A tryptophan, with its broad indole ring, lay on one of the strands that the target presented to the binder. The target was a DUF4440 domain-containing protein from Oleiagrimonas, possibly just one domain of it, and the binder was a 69-residue minibinder. All structures and changes in binding described here came from computation, not experiment.

Target sequence: MFMHILLLGGMLAASGTPSRTFPEHAAFEALEHATFAGGYAYTCLRVDDRDPSPALLKRVQRNVPGTVPASACTAASVPVTYRLTGERAVLISTFHFHRTEADRAEANLDIHAGPMAGNGYTVYFRLVAGRWQWVGTKMRWAS

Starting binder: MKKYTIMELEKILEEQYPDSGTLSFIDSNGNKYVLVMERFDDEPIFKTINKKTGKAVLGLAFYELEIID

A model of the two together, with the target as the first chain:
């Protein structure tokens, strides 16, 4: 009886939004700060193995005009290109957002230009005034 | 002329310049940056700031970088 009530309330609050759900503002923060200096015409975006929502894509496009959804680009198993034009592109994939404290979180962010051309970061966030703010990164791998 | 990857610069900053927490560098195209280290919990975390734009950047992994003052 008491366990039943606790399970209902706790499970709905905790399990209804599993840690793999990426809050859109946090994704925007991660993607906006992931400026690639490699001079590619297109930036392909992915969040949790999916194209970003139209709203998220539009927010990033305001600052990075050559931004397109990852589905418009080739997979990173080959040199990354924008399918429509064949021009070289960079794939930015952010995923696995998870809280580490009440006011702190982490996520992964990978940047790929091709199968042997990429790097990966841990992105760090702090909750400030109800919003996740990007605070920095640590490189996890490079190839 | 000594060149580094961004991962090596992060390590150098943490190990050799922990008091200042910053390290200036330049890429082969002449773009200048500041690498900034802070402690976030138990981890050193980094920002790379393009000096011309003032914006944080990632994706320098393919670059050869030189430390500057």
């Amino acid at each position: 009886m008491f366990m039943h009530i606790l399970l209902l309330g706790g499970m709905l609050a905790a399990s209804g939004t599993p840690s793999r759900t990426f809050p859109e503002h946090a994704a925007f923060e991660a993607l906006e700060h992931a400026t690639f200096a490699g001079g590619y015409a297109y930036t392909c975006l992915r969040v949790d193995d999916r194209d970003p929502s139209p709203a998220l894509l539009k927010r990033v496009q305001r600052n990075v005009p050559g931004t397109v959804p990852a589905s418009a680009c080739t997979a990173a198993s080959v040199p990354v290109t924008y399918r429509l034009t064949g021009e070289r592109a960079v794939l930015i994939s952010t995923f696995h957002f998870h809280r580490t404290e009440a006011d702190r979180a982490e996520a992964n962010l990978d940047i790929h230009a091709g199968p042997m051309a990429g790097n990966g970061y841990t992105v760090y966030f702090r909750l400030v005034a109800g919003r996740w703010q990007w605070v920095g990164t640590k490189m996890r791998w490079a190839s | 002329m000594k060149k580094y990857t961004i991962m090596e610069l992060e390590k150098i900053l943490e190990e050799q310049y922990p008091d200042s927490g910053t390290l200036s560098f330049i890429d082969s195209n002449g773009n200048k940056y500041v690498l900034v280290m802070e402690r976030f919990d138990d981890e050193p975390i980094f920002k790379t700031i393009n000096k011309k734009t003032g914006k944080a950047v990632l994706g320098l992994a393919f670059y050869e970088l030189e430390i500057i003052d």

That tryptophan, Trp134, met the binder's Lys47 and Ala56. The binder's third strand ran alongside target residues 134 to 138, while a binder loop reached across Ala34 to Gly38. Each mutant was made from the working design, the best found so far, and compared with it.

Scoring Met7Glu, Phe40Thr and Lys47Tyr together suggested far poorer binding. In the binder's helix, Met7 had touched the target's Met139 and Trp141. On its strands, Phe40 had met Arg104, Tyr124 and Val135, and Lys47 had met Trp134 and Val135. The mutant could not be placed reliably, so no single replacement could be blamed.

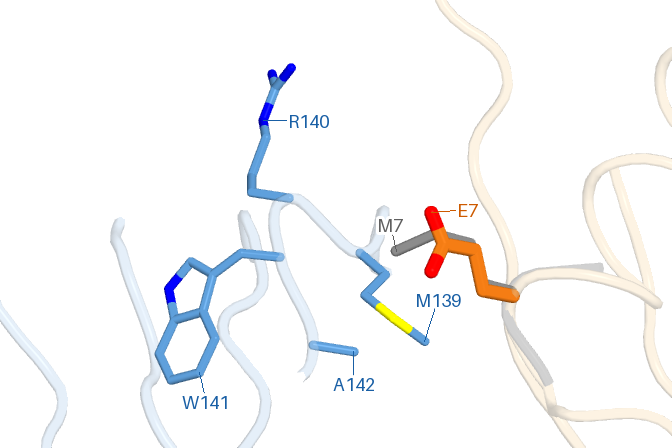
Met7Glu near the target's Met139 and Trp141, with the old side chain gray, the new one orange and target residues blue. The close-ups each come from a single predicted structure, whose polar contacts are dashed; only those that persist from model to model count as bonds in the text.

The binder bearing Phe46Tyr was predicted to engage the target more tightly, and it became the working design. This third-strand position kept its backbone hydrogen bond to the target's Thr137, while binder Phe62 lost touch with Phe36 and Ala113. The added hydroxyl had no evident partner, leaving the gain unexplained.

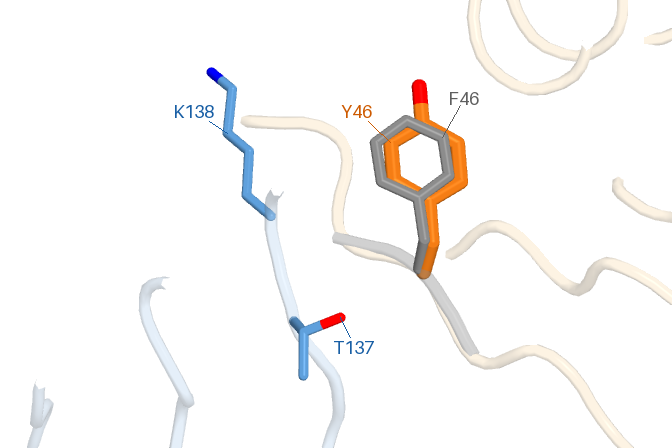
Phe46Tyr beside the target's Thr137 and Lys138.

On a quick computational pass, Met7Phe seemed to hurt binding. Both side chains touched the target's Met139, but binder Gly59 lost its backbone hydrogen bond to Tyr121, while Phe62 regained Ala113. A rigid ring may have fitted less easily than flexible methionine.

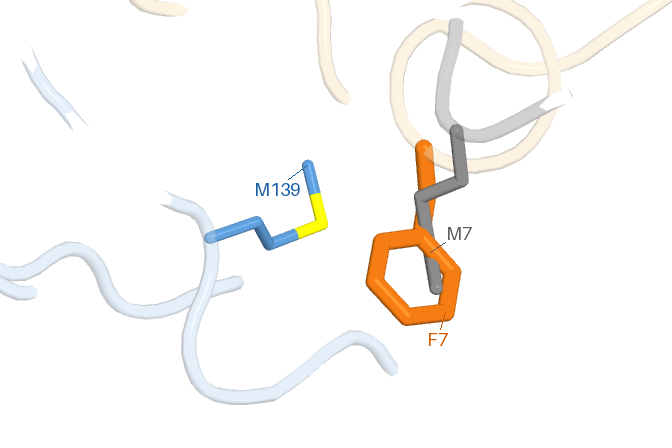
Met7Phe beside the target's Met139.

Carrying Ala56Val, Leu58Glu and Tyr63Met, the binder formed a far weaker predicted interaction, with no dependable bound arrangement. These loop positions had contacted the target's Trp134 (Ala56), Ala34, Tyr121 and Thr137 (Leu58), and Ala37 and Gly38 (Tyr63). Putting a charge into Leu58's largely nonpolar surroundings was one plausible cause.

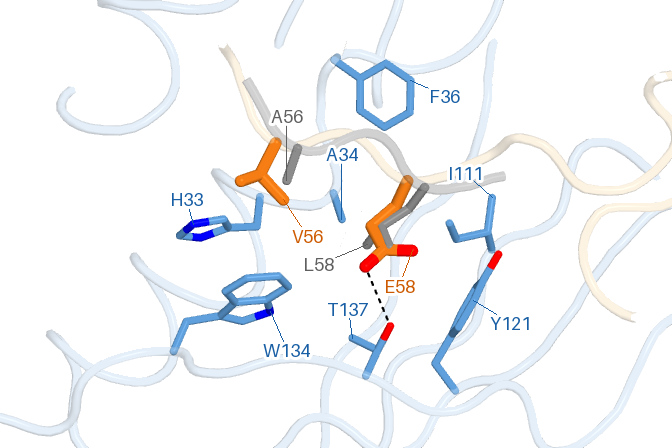
Leu58Glu and Ala56Val near the target's Ala34, Tyr121 and Trp134.

If tested, the mutant combining Ile45Glu, Tyr46Leu and Lys47Tyr was expected to come out far behind the working design. These consecutive strand residues had held the target's Tyr124, Trp134, Val135 and Thr137, and the model no longer settled on a complex. Glutamate probably suited the greasy surface under Ile45 poorly, though its effect was not isolated.

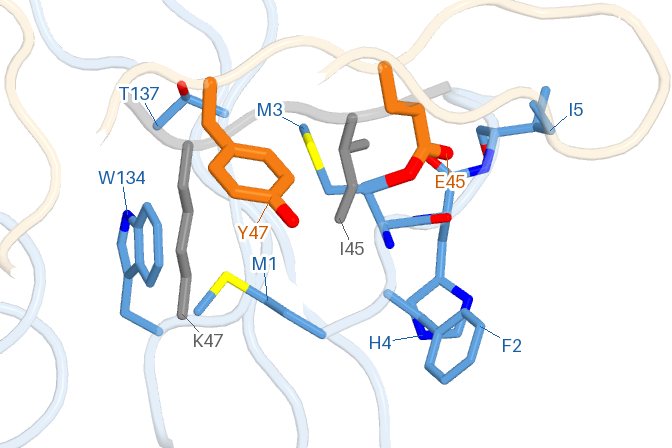
Ile45Glu and Lys47Tyr with the target's Trp134, Thr137 and Met1 to Ile5.

Scoring Lys47Glu suggested poorer binding. Lysine had lain against the target's Trp134 and Val135, whereas glutamate only grazed them, and a new contact between binder Leu58 and Ile111 did not compensate. A long, positive side chain probably complemented the electron-rich indole better than a shorter, negative one.

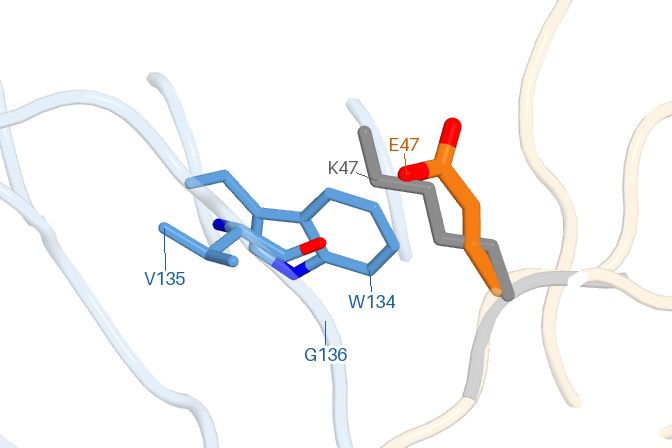
Lys47Glu beside the target's Trp134 and Val135.

The binder bearing Leu23Ile, Gly59Leu and Phe62Asn engaged the target more tightly in the prediction, and it became the working design. Position 23, on the first strand, made no lasting target contact either way. In the loop, Leu59 kept glycine's backbone hydrogen bond to the target's Tyr121 and added one to Asn119, while Asn62 gave up phenylalanine's contacts with Gly118 and Ser143.

Elsewhere, binder Tyr33 and Val57 reached Ala37 and Ala56 reached His33, although Asp41 lost its close fit against Arg104 and Lys47 left Val135. Replacing flexible glycine may have steadied the loop, but the credit belonged to the replacements as a group.

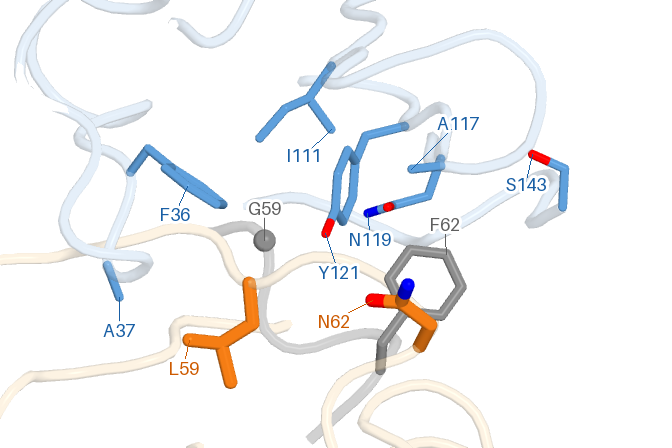
Gly59Leu and Phe62Asn near the target's Asn119, Tyr121 and Ser143.

A quick pass on Met7Lys, Ile45Gln and Leu58Ala predicted much weaker binding. Lys7 still touched the target's Met139, but Gln45 kept only Tyr124, losing Val135, Gly136 and Thr137. Ala58 fell short of Ile111 and Tyr121 and lost a backbone hydrogen bond to Ala37. The loss of nonpolar contact at both sites probably contributed.

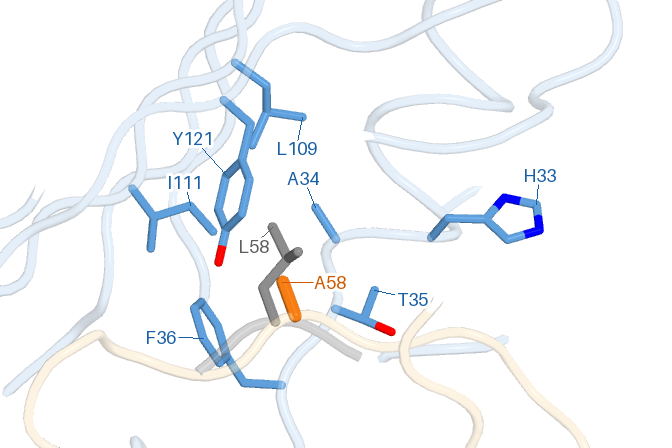
Leu58Ala near the target's Ala34, Ile111 and Tyr121.

Carrying Met7Phe, Val57Gln and Leu58Ser, the binder formed a weaker modelled interaction than the working design did. Phe7 stayed against the target's Met139, while Gln57 merely brushed Thr35 and Ala37, where valine had rested. Like alanine, Ser58 lost Ile111, Tyr121 and the bond to Ala37. Since Met7Phe had already scored poorly alone, the loop's share was uncertain.

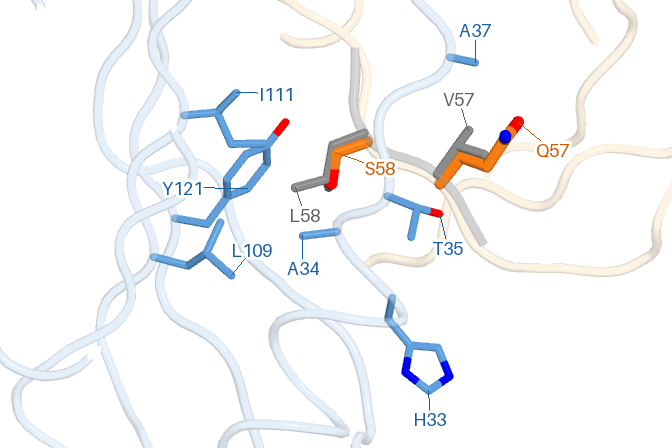
Leu58Ser and Val57Gln near the target's Thr35, Ala37, Ile111 and Tyr121.

If tested, Lys47His with Ala56Ser and Ala61Ile was expected to trail the working design. His47 still met the target's Trp134, but Ser56 lost that ring and kept only His33. In the loop, Ile61 retained Asn119 and Ala142 and added Met139. Poorer coverage of the tryptophan may have outweighed that addition.

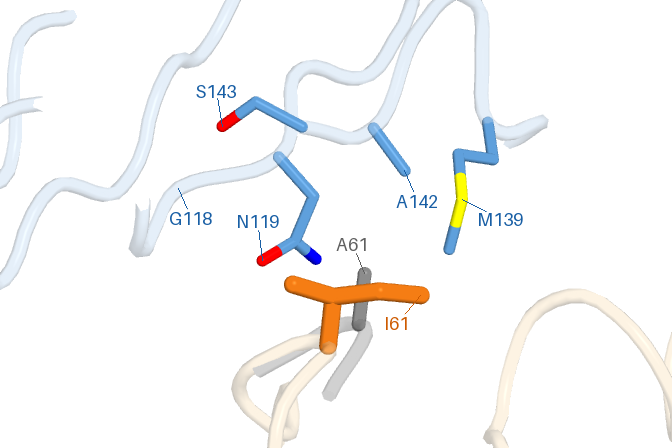
Ala61Ile near the target's Asn119, Met139 and Ala142.

Scoring Leu58Glu alone suggested far poorer binding. Glutamate still reached the target's Ala34, Ile111 and Tyr121, and even hydrogen bonded to Thr137, but leucine's backbone bonds to Thr35 and Ala37 were gone. Filling the space was apparently not enough: burying a carboxylate strips away its water, a cost that the new bond probably could not repay.

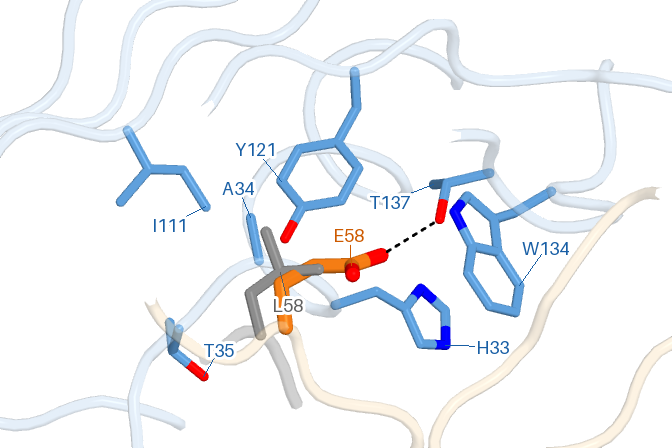
Leu58Glu among the target's Ala34, Ile111, Tyr121 and Thr137.

The binder bearing Lys47Tyr alone was predicted to engage the target far less tightly. Tyrosine still touched the target's Trp134, and binder Glu43 gained a salt bridge to Arg140, but Leu58 lost its backbone bond to Ala37. These shifts hardly explained so large a drop, although losing the positive charge beside the indole may have mattered.

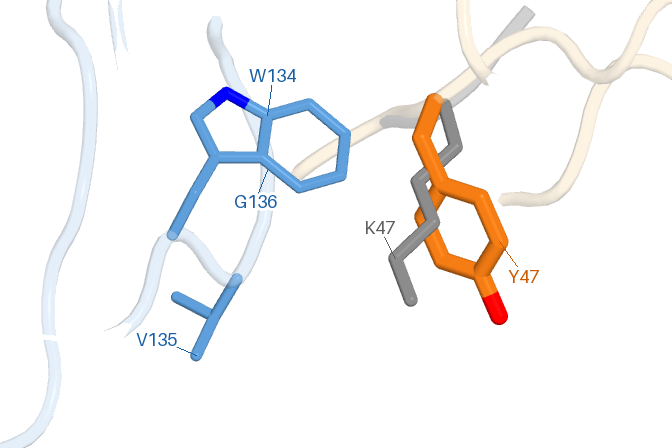
Lys47Tyr beside the target's Trp134 and Val135.

On a quick computational pass, Asn62Asp seemed binding-neutral, and the working design stayed as it was. Neither loop residue held a lasting contact with the target, which probably made the charge easy to accommodate. Elsewhere, binder Glu43 gained a hydrogen bond to Tyr124 and Phe40 left Arg104.

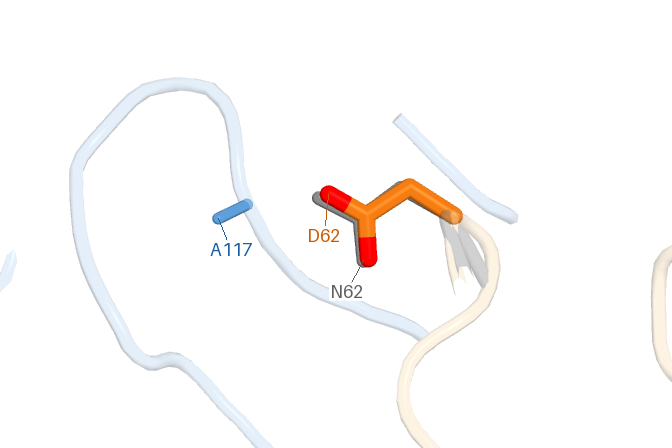
Asn62Asp near the target's Ala117.

Carrying Tyr46Phe, the binder formed a predicted interaction that roughly matched the working design's. Both rings lay against the target's Lys138, and both residues kept the backbone bond to Thr137. The hydroxyl therefore seemed dispensable in this background, despite tyrosine's earlier advantage. Tyr46 was retained.

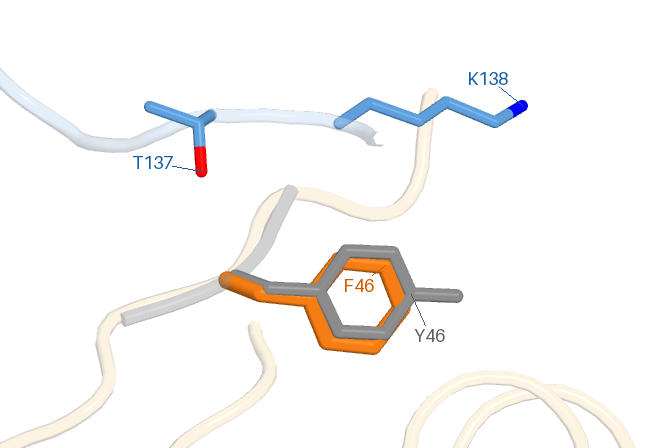
Tyr46Phe beside the target's Thr137 and Lys138.

If tested, Phe40Tyr with Lys47Arg and Ala61Val was expected to finish about level, and it was not carried forward. Tyr40 lost the target's Arg104, Tyr124 and Val135 and only skimmed Arg126. Arg47 stayed against Trp134, and Val61 preserved alanine's contacts with Asn119 and Ala142. The result fitted a preference for positive charge at position 47, though opposing effects could have cancelled.

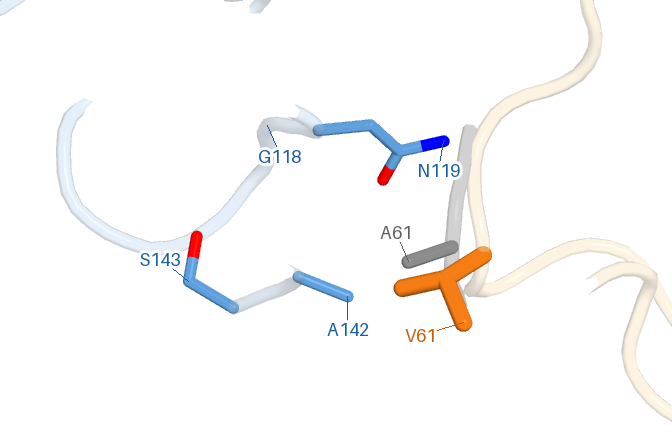
Ala61Val near the target's Asn119 and Ala142.

Scoring Tyr33Phe suggested essentially unchanged binding, and tyrosine was kept. On the binder's second strand, either ring touched the target's Ala37, although binder Leu60 lost Ile111 in the mutant. The ring, not its hydroxyl, apparently supplied the contact.

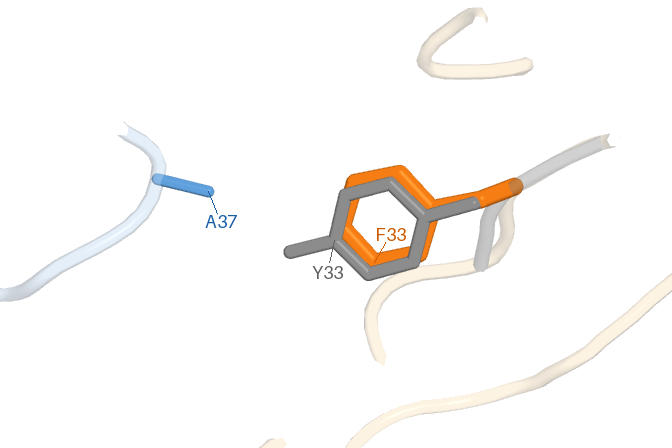
Tyr33Phe beside the target's Ala37.

The best design overall carried Leu23Ile, Phe46Tyr, Gly59Leu and Phe62Asn. Its interface was modelled with confidence, and its predicted binding was far better than that of the starting binder.

Final binder: MKKYTIMELEKILEEQYPDSGTISFIDSNGNKYVLVMERFDDEPIYKTINKKTGKAVLLLANYELEIID

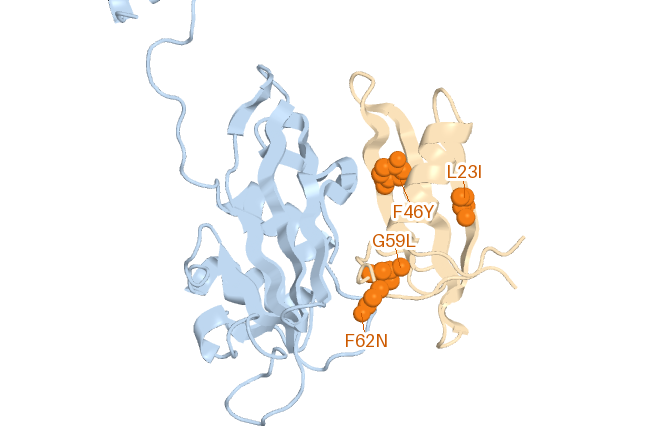
The whole final complex, with the target pale blue, the binder pale orange and side chains that differ from the start as orange spheres.

The predictions favored a binder that paired its backbone with the target in two places: position 46 with Thr137, and the loop at 58, 59 and 61 with Thr35, Ala37, Asn119 and Tyr121. They favored leucine at 58, against Ala34, Ile111 and Tyr121, and a long, positive side chain at 47, against Trp134. Methionine was preferred to phenylalanine at 7, and either phenylalanine or tyrosine served at 33 and, in the final background, at 46.

Support for nonpolar Ile45, Ala56 and Val57, and for Leu59, came only from combined replacements. Phe40 and the salt bridges from binder Asp41 and Glu43 to target Arg104 and Lys138 also contributed contacts, without being shown to be essential, while position 62 accepted asparagine or aspartate. The clearest things to avoid were glutamate at 58 and tyrosine or glutamate at 47, followed, less certainly, by small side chains at 58 and polar ones at 45.